Substitutions in a minibinder against 6-carboxy-5,6,7,8-tetrahydropterin synthase

The target was a bacterial 6-carboxy-5,6,7,8-tetrahydropterin synthase.

Target sequence: MQELIITKIFSFGAAHNLDSYHGKCENLHGHNYRLEVSVKGVPDNEGMVIDYKVLKEIINKTVIEKLDHKYLNEVLDFSPTSENLLIWMKEKLENKLNSENYKLYKLVLWETESNKASIYV

Starting binder sequence: GRYFTPEEFIRELTDFVVRMQEYYERNGKNSVSEILEDFANYLGMPYEEVREHFEDFMRDYRERRR

Computed backbone of the complex, before any changes:
Amino acid sequence: MQELIITKIFSFGAAHNLDSYHGKCENLHGHNYRLEVSVKGVPDNEGMVIDYKVLKEIINKTVIEKLDHKYLNEVLDFSPTSENLLIWMKEKLENKLNSENYKLYKLVLWETESNKASIYV
Amino acid sequence: GRYFTPEEFIRELTDFVVRMQEYYERNGKNSVSEILEDFANYLGMPYEEVREHFEDFMRDYRERRR
């Protein structure tokens, strides 16, 4: 059976700081994040690996609504580097995007137009 | 001056710095004081009022993180 990878792209805007001192905000960064979510699997009886509407709903509810328009240091209990965001996203999504015919495969997070981080699941 | 809850303030500031991302990156600027001065100008508010809102938010945030 032919395996395919499908990818849907999401955007969110958020701010953070990465100061070495806890509880102090000396520097403030705003990012227009772009998140690529890749799911690997075999098409079902309707010819889809996963319905894009279903994928959209899962990602919006699990990730985007929690992060969009947020000061990340307030809403997350870890330092909000792109790397840590990806680890967190994998943990939140892995079991939600796991079916008999598909699994979460890869996440890519762009914090600028030229800087990205990636995690394989 | 304008009245903000802490939640409204941080959301508006977040949206502002996200919008200004390219400008701040290009100019190498990320200082809270410089950004709050720009934000105050954007809002049409005195810097001291905007700074007070920021300090109130940070105080509340730190208390939640204890």

All structures and outcomes were computed, and none was measured by experiment.

The first mutant changed E to R at position 7, T to V at position 14 and N to F at position 30, and it ranked far higher than the starting design. In the binder's first helix, V14 kept threonine's contacts with target A14, A15, H69 and K70 and added Y71. Valine has threonine's shape with a methyl in place of the hydroxyl, which may suit these alanines and rings. The binder's loop residue F30 made the same contacts as asparagine, and position 7 had no steady contact before or after. No single substitution could be credited, and all three were carried forward.

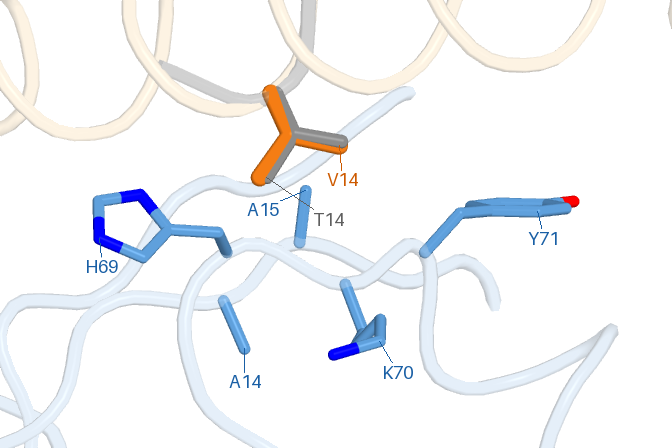
T to V at binder position 14, with the old side chain gray, the new one orange, and target A14, A15, H69, K70 and Y71 blue. In every panel, a dashed line is a polar contact in that particular model; a bond that most other predictions lack is treated as absent in the text.

With R to Q at position 11, Q to L at position 21 and Y to R at position 61, the next mutant ranked far lower than the best design so far. Binder Q21 had hydrogen-bonded to target H31, N32 and E111, whereas leucine could only rest against G30, H31 and N32. Binder R61 bonded to the backbone of target N73 but lost tyrosine's contacts with Y71 and E74. Binder Q11 gained a bond to the backbone of target H69, while binder D15 lost its bond to that residue. Any of these losses may have contributed.

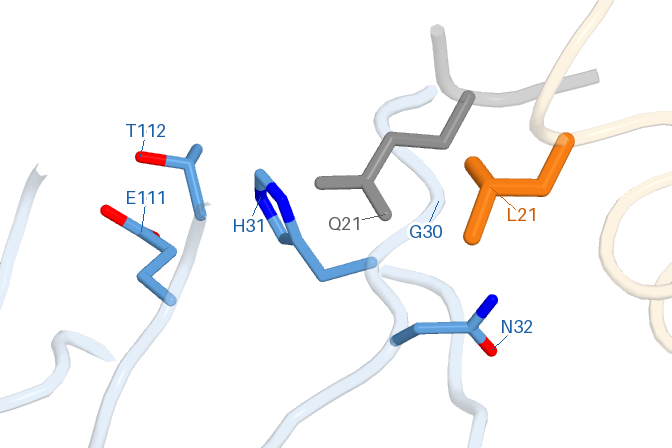
Q to L at binder position 21, with target G30, H31, N32 and E111.

Combining L to F at position 13, E to K at position 25 and I to T at position 35 also ranked far lower. The complex could not be modelled reliably, so the new contacts were unknown. Binder L13 and I35 had both lain against target L28, and a bulkier ring together with a smaller, polar threonine may have spoiled that hydrophobic fit.

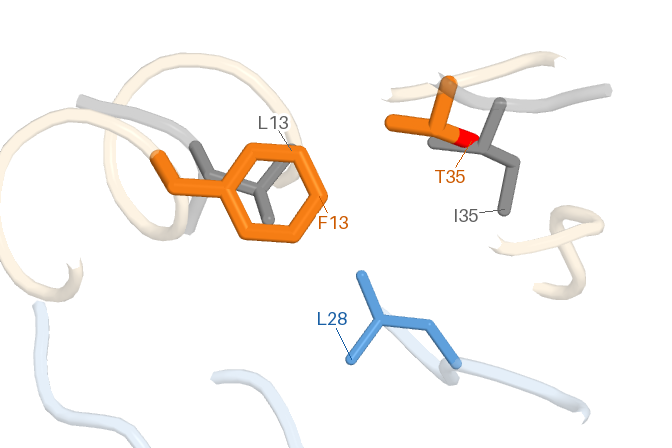
L to F at binder position 13 and I to T at position 35, with target L28.

A mutant carrying V to A at position 14, I to F at position 35 and Y to H at position 61 ranked far lower, again without a trustworthy placement on the target. It disturbed binder residues that had touched separate patches: target A14 and its neighbours, L28, and the stretch from Y71 to E74. The damage could not be assigned to one of them.

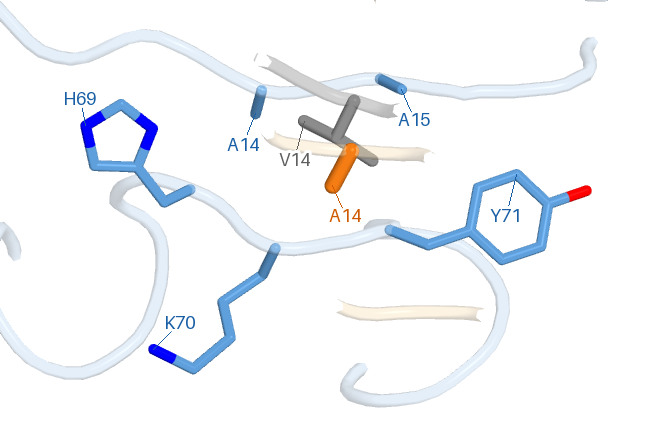
V to A at binder position 14, with target A14, A15, H69, K70 and Y71.

On its own, F to H at position 57 ranked lower. In the binder's third helix, phenylalanine had lain against target Y71 and E74. Histidine hydrogen-bonded to E74 but left Y71, and binder Q21 lost its bonds to target H31 and E111. The new polar bond apparently did not repay the loss of a hydrophobic ring beside the tyrosine.

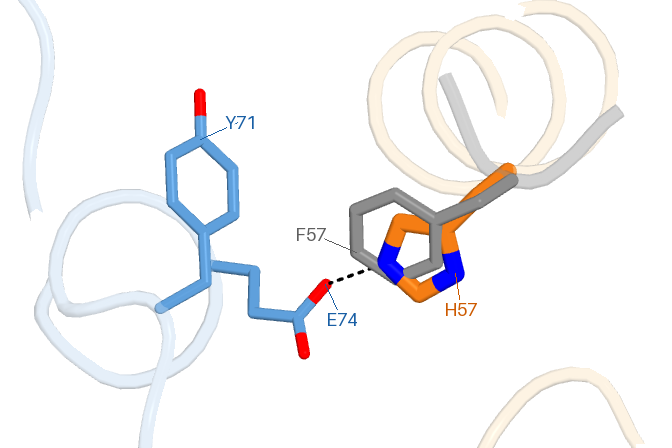
F to H at binder position 57, with target Y71 and E74.

Substituting V to I at position 14, E to K at position 25 and F to W at position 30 gave a mutant that ranked far lower. Binder I14 and W30 kept their predecessors' partners, and K25 touched target T112. However, binder V17 lost target L28 and G30, and binder V18 also lost G30. The larger side chains may have nudged the first helix out of place.

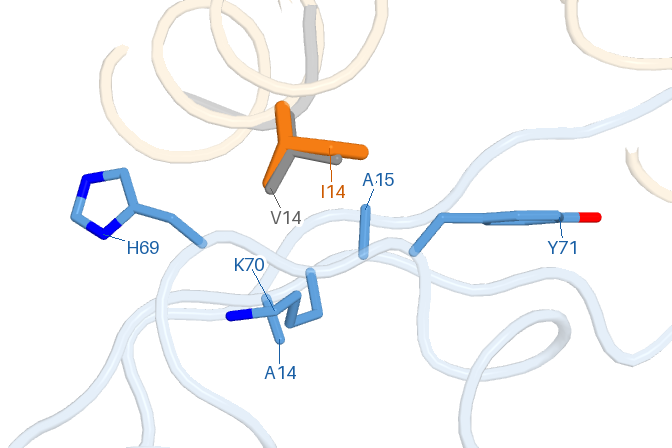
V to I at binder position 14, with target A14, A15, H69, K70 and Y71.

The mutant with D to S at position 15, V to N at position 18 and E to I at position 25 ranked far lower, and its binding arrangement was too uncertain to read. Binder D15 had hydrogen-bonded to target H69, and binder V18 had covered target G13, A14, G30 and H31. Serine has less reach than aspartate, and asparagine is costly to bury without polar partners, so either could have been responsible.

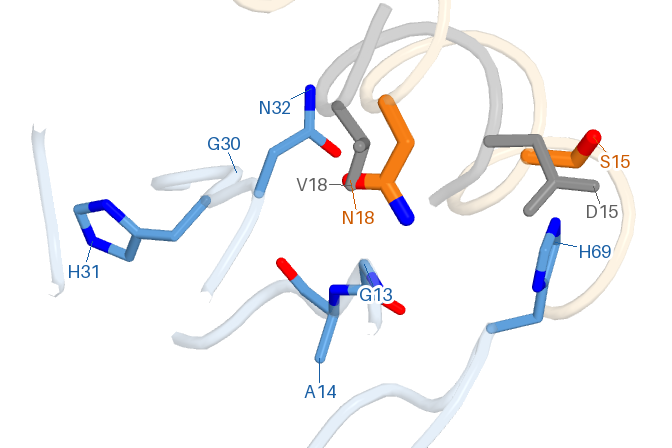
V to N at binder position 18 and D to S at position 15, with target G13, A14, G30, H31, N32 and H69.

Next came I to L at position 10, M to I at position 58 and R to F at position 65, which together ranked far lower. Binder L10 still touched target Y71, and binder I58 met target C25. Near the end of the third helix, binder R65 had hydrogen-bonded to the backbone of target N73 and L76. Phenylalanine lay against L76 and D77 but could not donate such bonds, a plausible part of the decline.

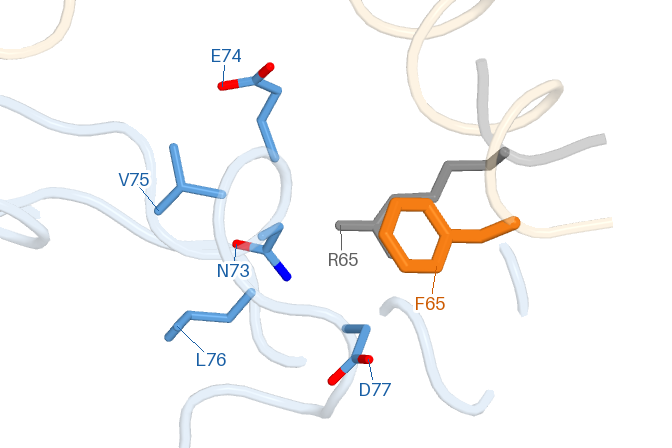
R to F at binder position 65, with target N73, E74, L76 and D77.

The single substitution Q to S at position 21 ranked higher and was carried forward. Serine kept a hydrogen bond to target N32 but gave up glutamine's contacts with G30, H31 and E111, and binder V17 and V18 lost some contacts too. The contacts alone did not explain the gain. Perhaps a short polar side chain satisfied N32 with less strain than glutamine, something the nonpolar leucine could not do.

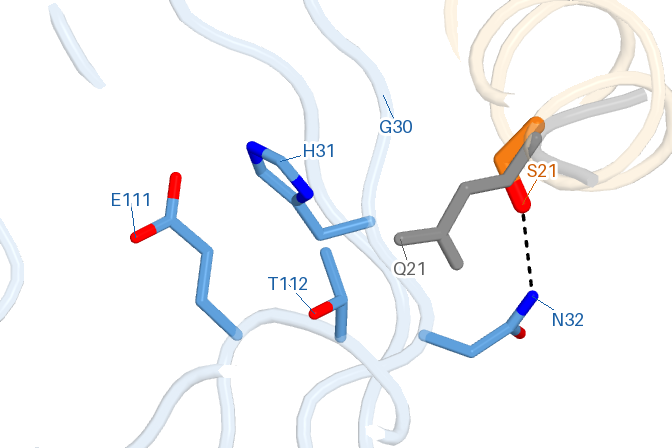
Q to S at binder position 21, with target G30, H31, N32 and E111.

Adding S to K at position 31, E to K at position 37 and D to N at position 56 ranked higher again, and this mutant became the best design so far. Binder position 31 only grazed target E26 and N27 before and after, and the other two made no steady contact. Elsewhere, binder V18 regained target H31 and binder V32 reached target L28. The more positive charge or a small shift in the fold may have helped, but the cause remained unclear.

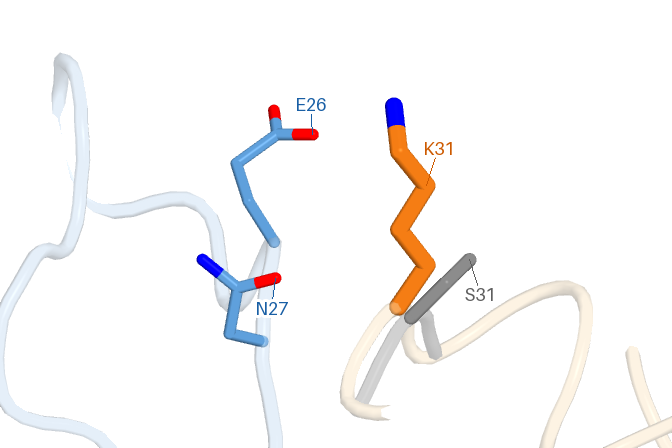
S to K at binder position 31, with target E26 and N27.

Tested alone, L to F at position 13 ranked lower. The ring still touched target L28, but binder V18 lost target H31 and binder R62 lost its bond to the backbone of target G23. Binder R7 gained a salt bridge to target E74, while binder R11 came close to the like charge of target K70. These scattered changes suggested that the extra bulk shifted the binder.

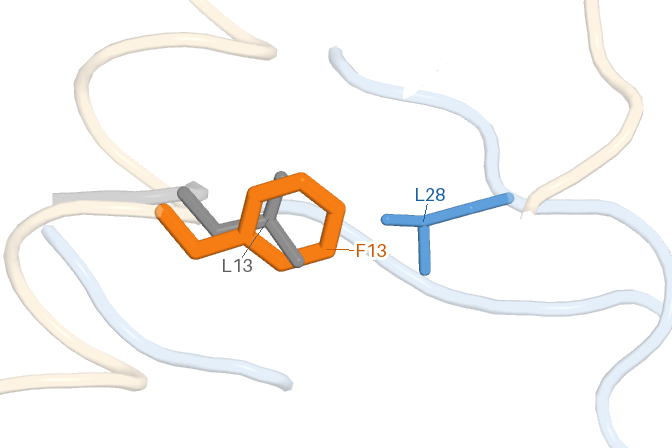
L to F at binder position 13, with target L28.

A mutant with E to A at position 22, V to M at position 32 and Y to R at position 61 ranked lower. Binder A22 removed a like-charge pairing with target E113. At the start of the second helix, binder M32 kept the backbone bond to target E26 but lost N27. Binder R61 again lacked tyrosine's contact with target Y71, hinting that the ring was useful there.

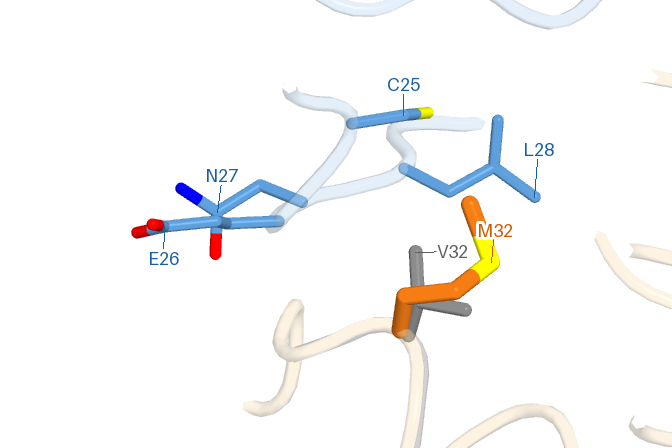
V to M at binder position 32, with target C25, E26, N27 and L28.

Together, V to A at position 14, D to Q at position 15 and F back to N at position 30 ranked far lower. Alanine at binder position 14 retained only target K70 and Y71, losing A14, A15 and H69. Binder Q15 touched target H69 without aspartate's hydrogen bond, and binder V18 lost its backbone bond to target N32. With binder N30 keeping the same partners as phenylalanine, a loosened first helix seemed the likeliest explanation.

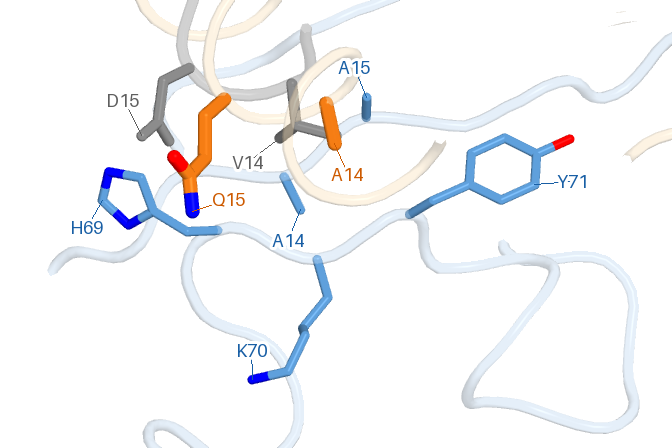
V to A at binder position 14 and D to Q at position 15, with target A14, A15, H69, K70 and Y71.

F to H at position 30 left the ranking about the same and was not kept. Histidine preserved the contacts with target N27 and H29 and added a hydrogen bond to H29, while binder V18 lost target H31. The backbone bond to target L28 persisted, as it had with every side chain tried here.

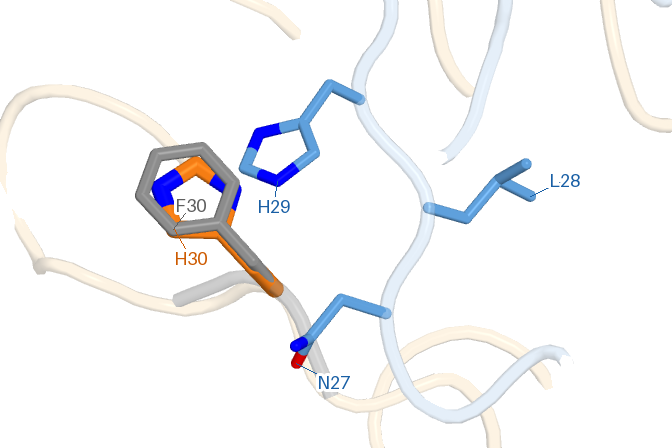
F to H at binder position 30, with target N27, L28 and H29.

E to K at position 22 also ranked about level and was not adopted. It replaced the like-charge pairing with target E113 by a salt bridge. Such pairs often count for little when water can screen them, which may have been the case here.

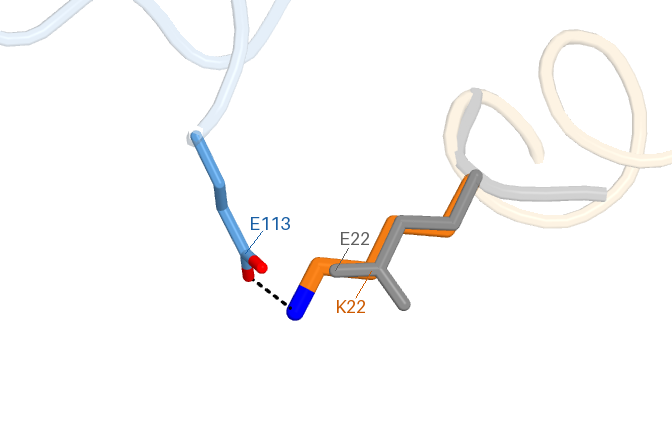
E to K at binder position 22, with target E113.

The combination of L to F at position 13, S to P at position 21 and V to R at position 32 ranked far lower and yielded no dependable model of the complex. Phenylalanine had already been unfavorable alone. Proline tends to break a helix and lacks the hydroxyl to bond with target N32, while arginine put a long, charged side chain where valine had fitted against target C25 through L28.

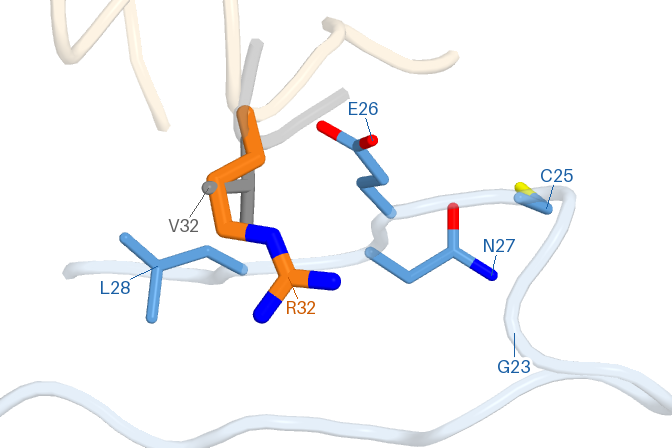
V to R at binder position 32, with target C25, E26, N27 and L28.

F to T at position 57 ranked lower. Threonine made no steady contact with the target, and binder M58 moved from target C25 to Y71. As with histidine, the methionine's contact with Y71 did not appear to make up for the missing phenyl ring.

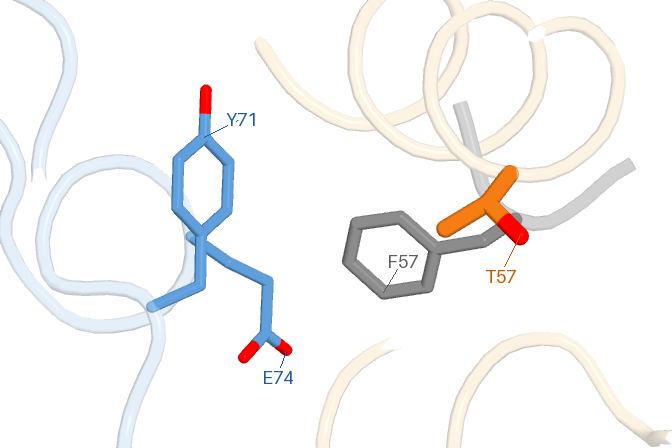
F to T at binder position 57, with target Y71 and E74.

R to W at position 62 ranked about the same, leaving the best design so far unchanged. Arginine's hydrogen bond to the backbone of target G23 gave way to ring contacts with H22 and G23, apparently an even trade.

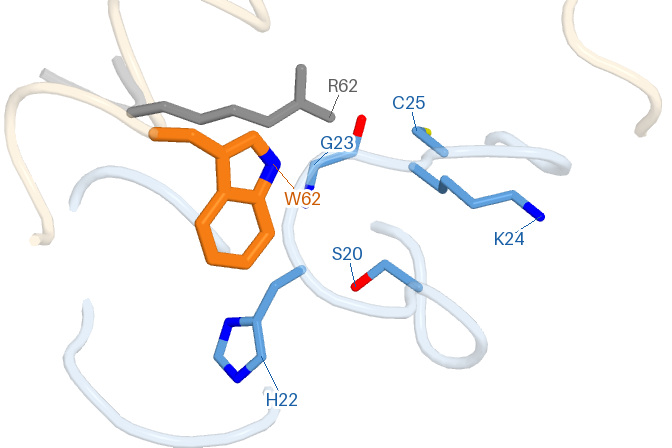
R to W at binder position 62, with target H22 and G23.

The best design overall ranked far higher than the start and had a confidently predicted interface. It carried E to R at position 7, T to V at 14, Q to S at 21, N to F at 30, S to K at 31, E to K at 37 and D to N at 56.

Final binder sequence: GRYFTPREFIRELVDFVVRMSEYYERNGKFKVSEILKDFANYLGMPYEEVREHFENFMRDYRERRR

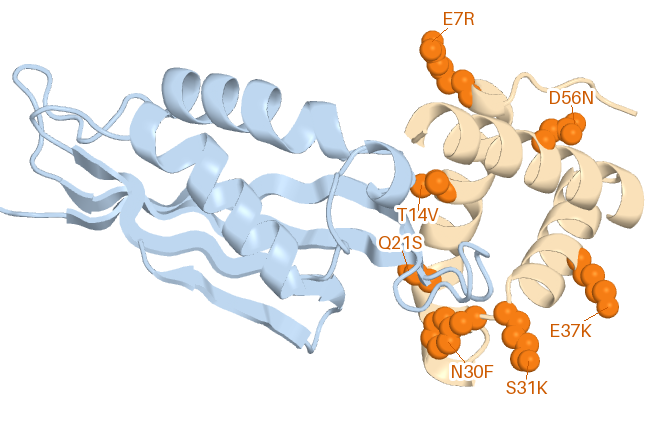
The whole final complex, with the target pale blue, the binder pale orange and the side chains that differ from the start as orange spheres.

For this target, the predictions favored a first helix with compact hydrophobic side chains and short polar ones. The clearest evidence was for leucine over phenylalanine at binder position 13, against target L28, and serine over glutamine at binder position 21, bonded to target N32. In the third helix, they favored phenylalanine over smaller polar residues at position 57, against target Y71 and E74.

Support for other binder positions came only from combined substitutions. It pointed to valine at 14 and 18 over the target surface around A14, aspartate at 15 for target H69, valine at 32 and isoleucine at 35 near target L28, tyrosine at 61 beside target Y71, and arginine at 65 for the backbone of target N73 and L76. Binder positions 22, 30 and 62 tolerated the single substitutions tried. The predictions argued against extra bulk near target L28, proline within the first helix, and trading the phenyl ring beside target Y71 for a hydrogen bond.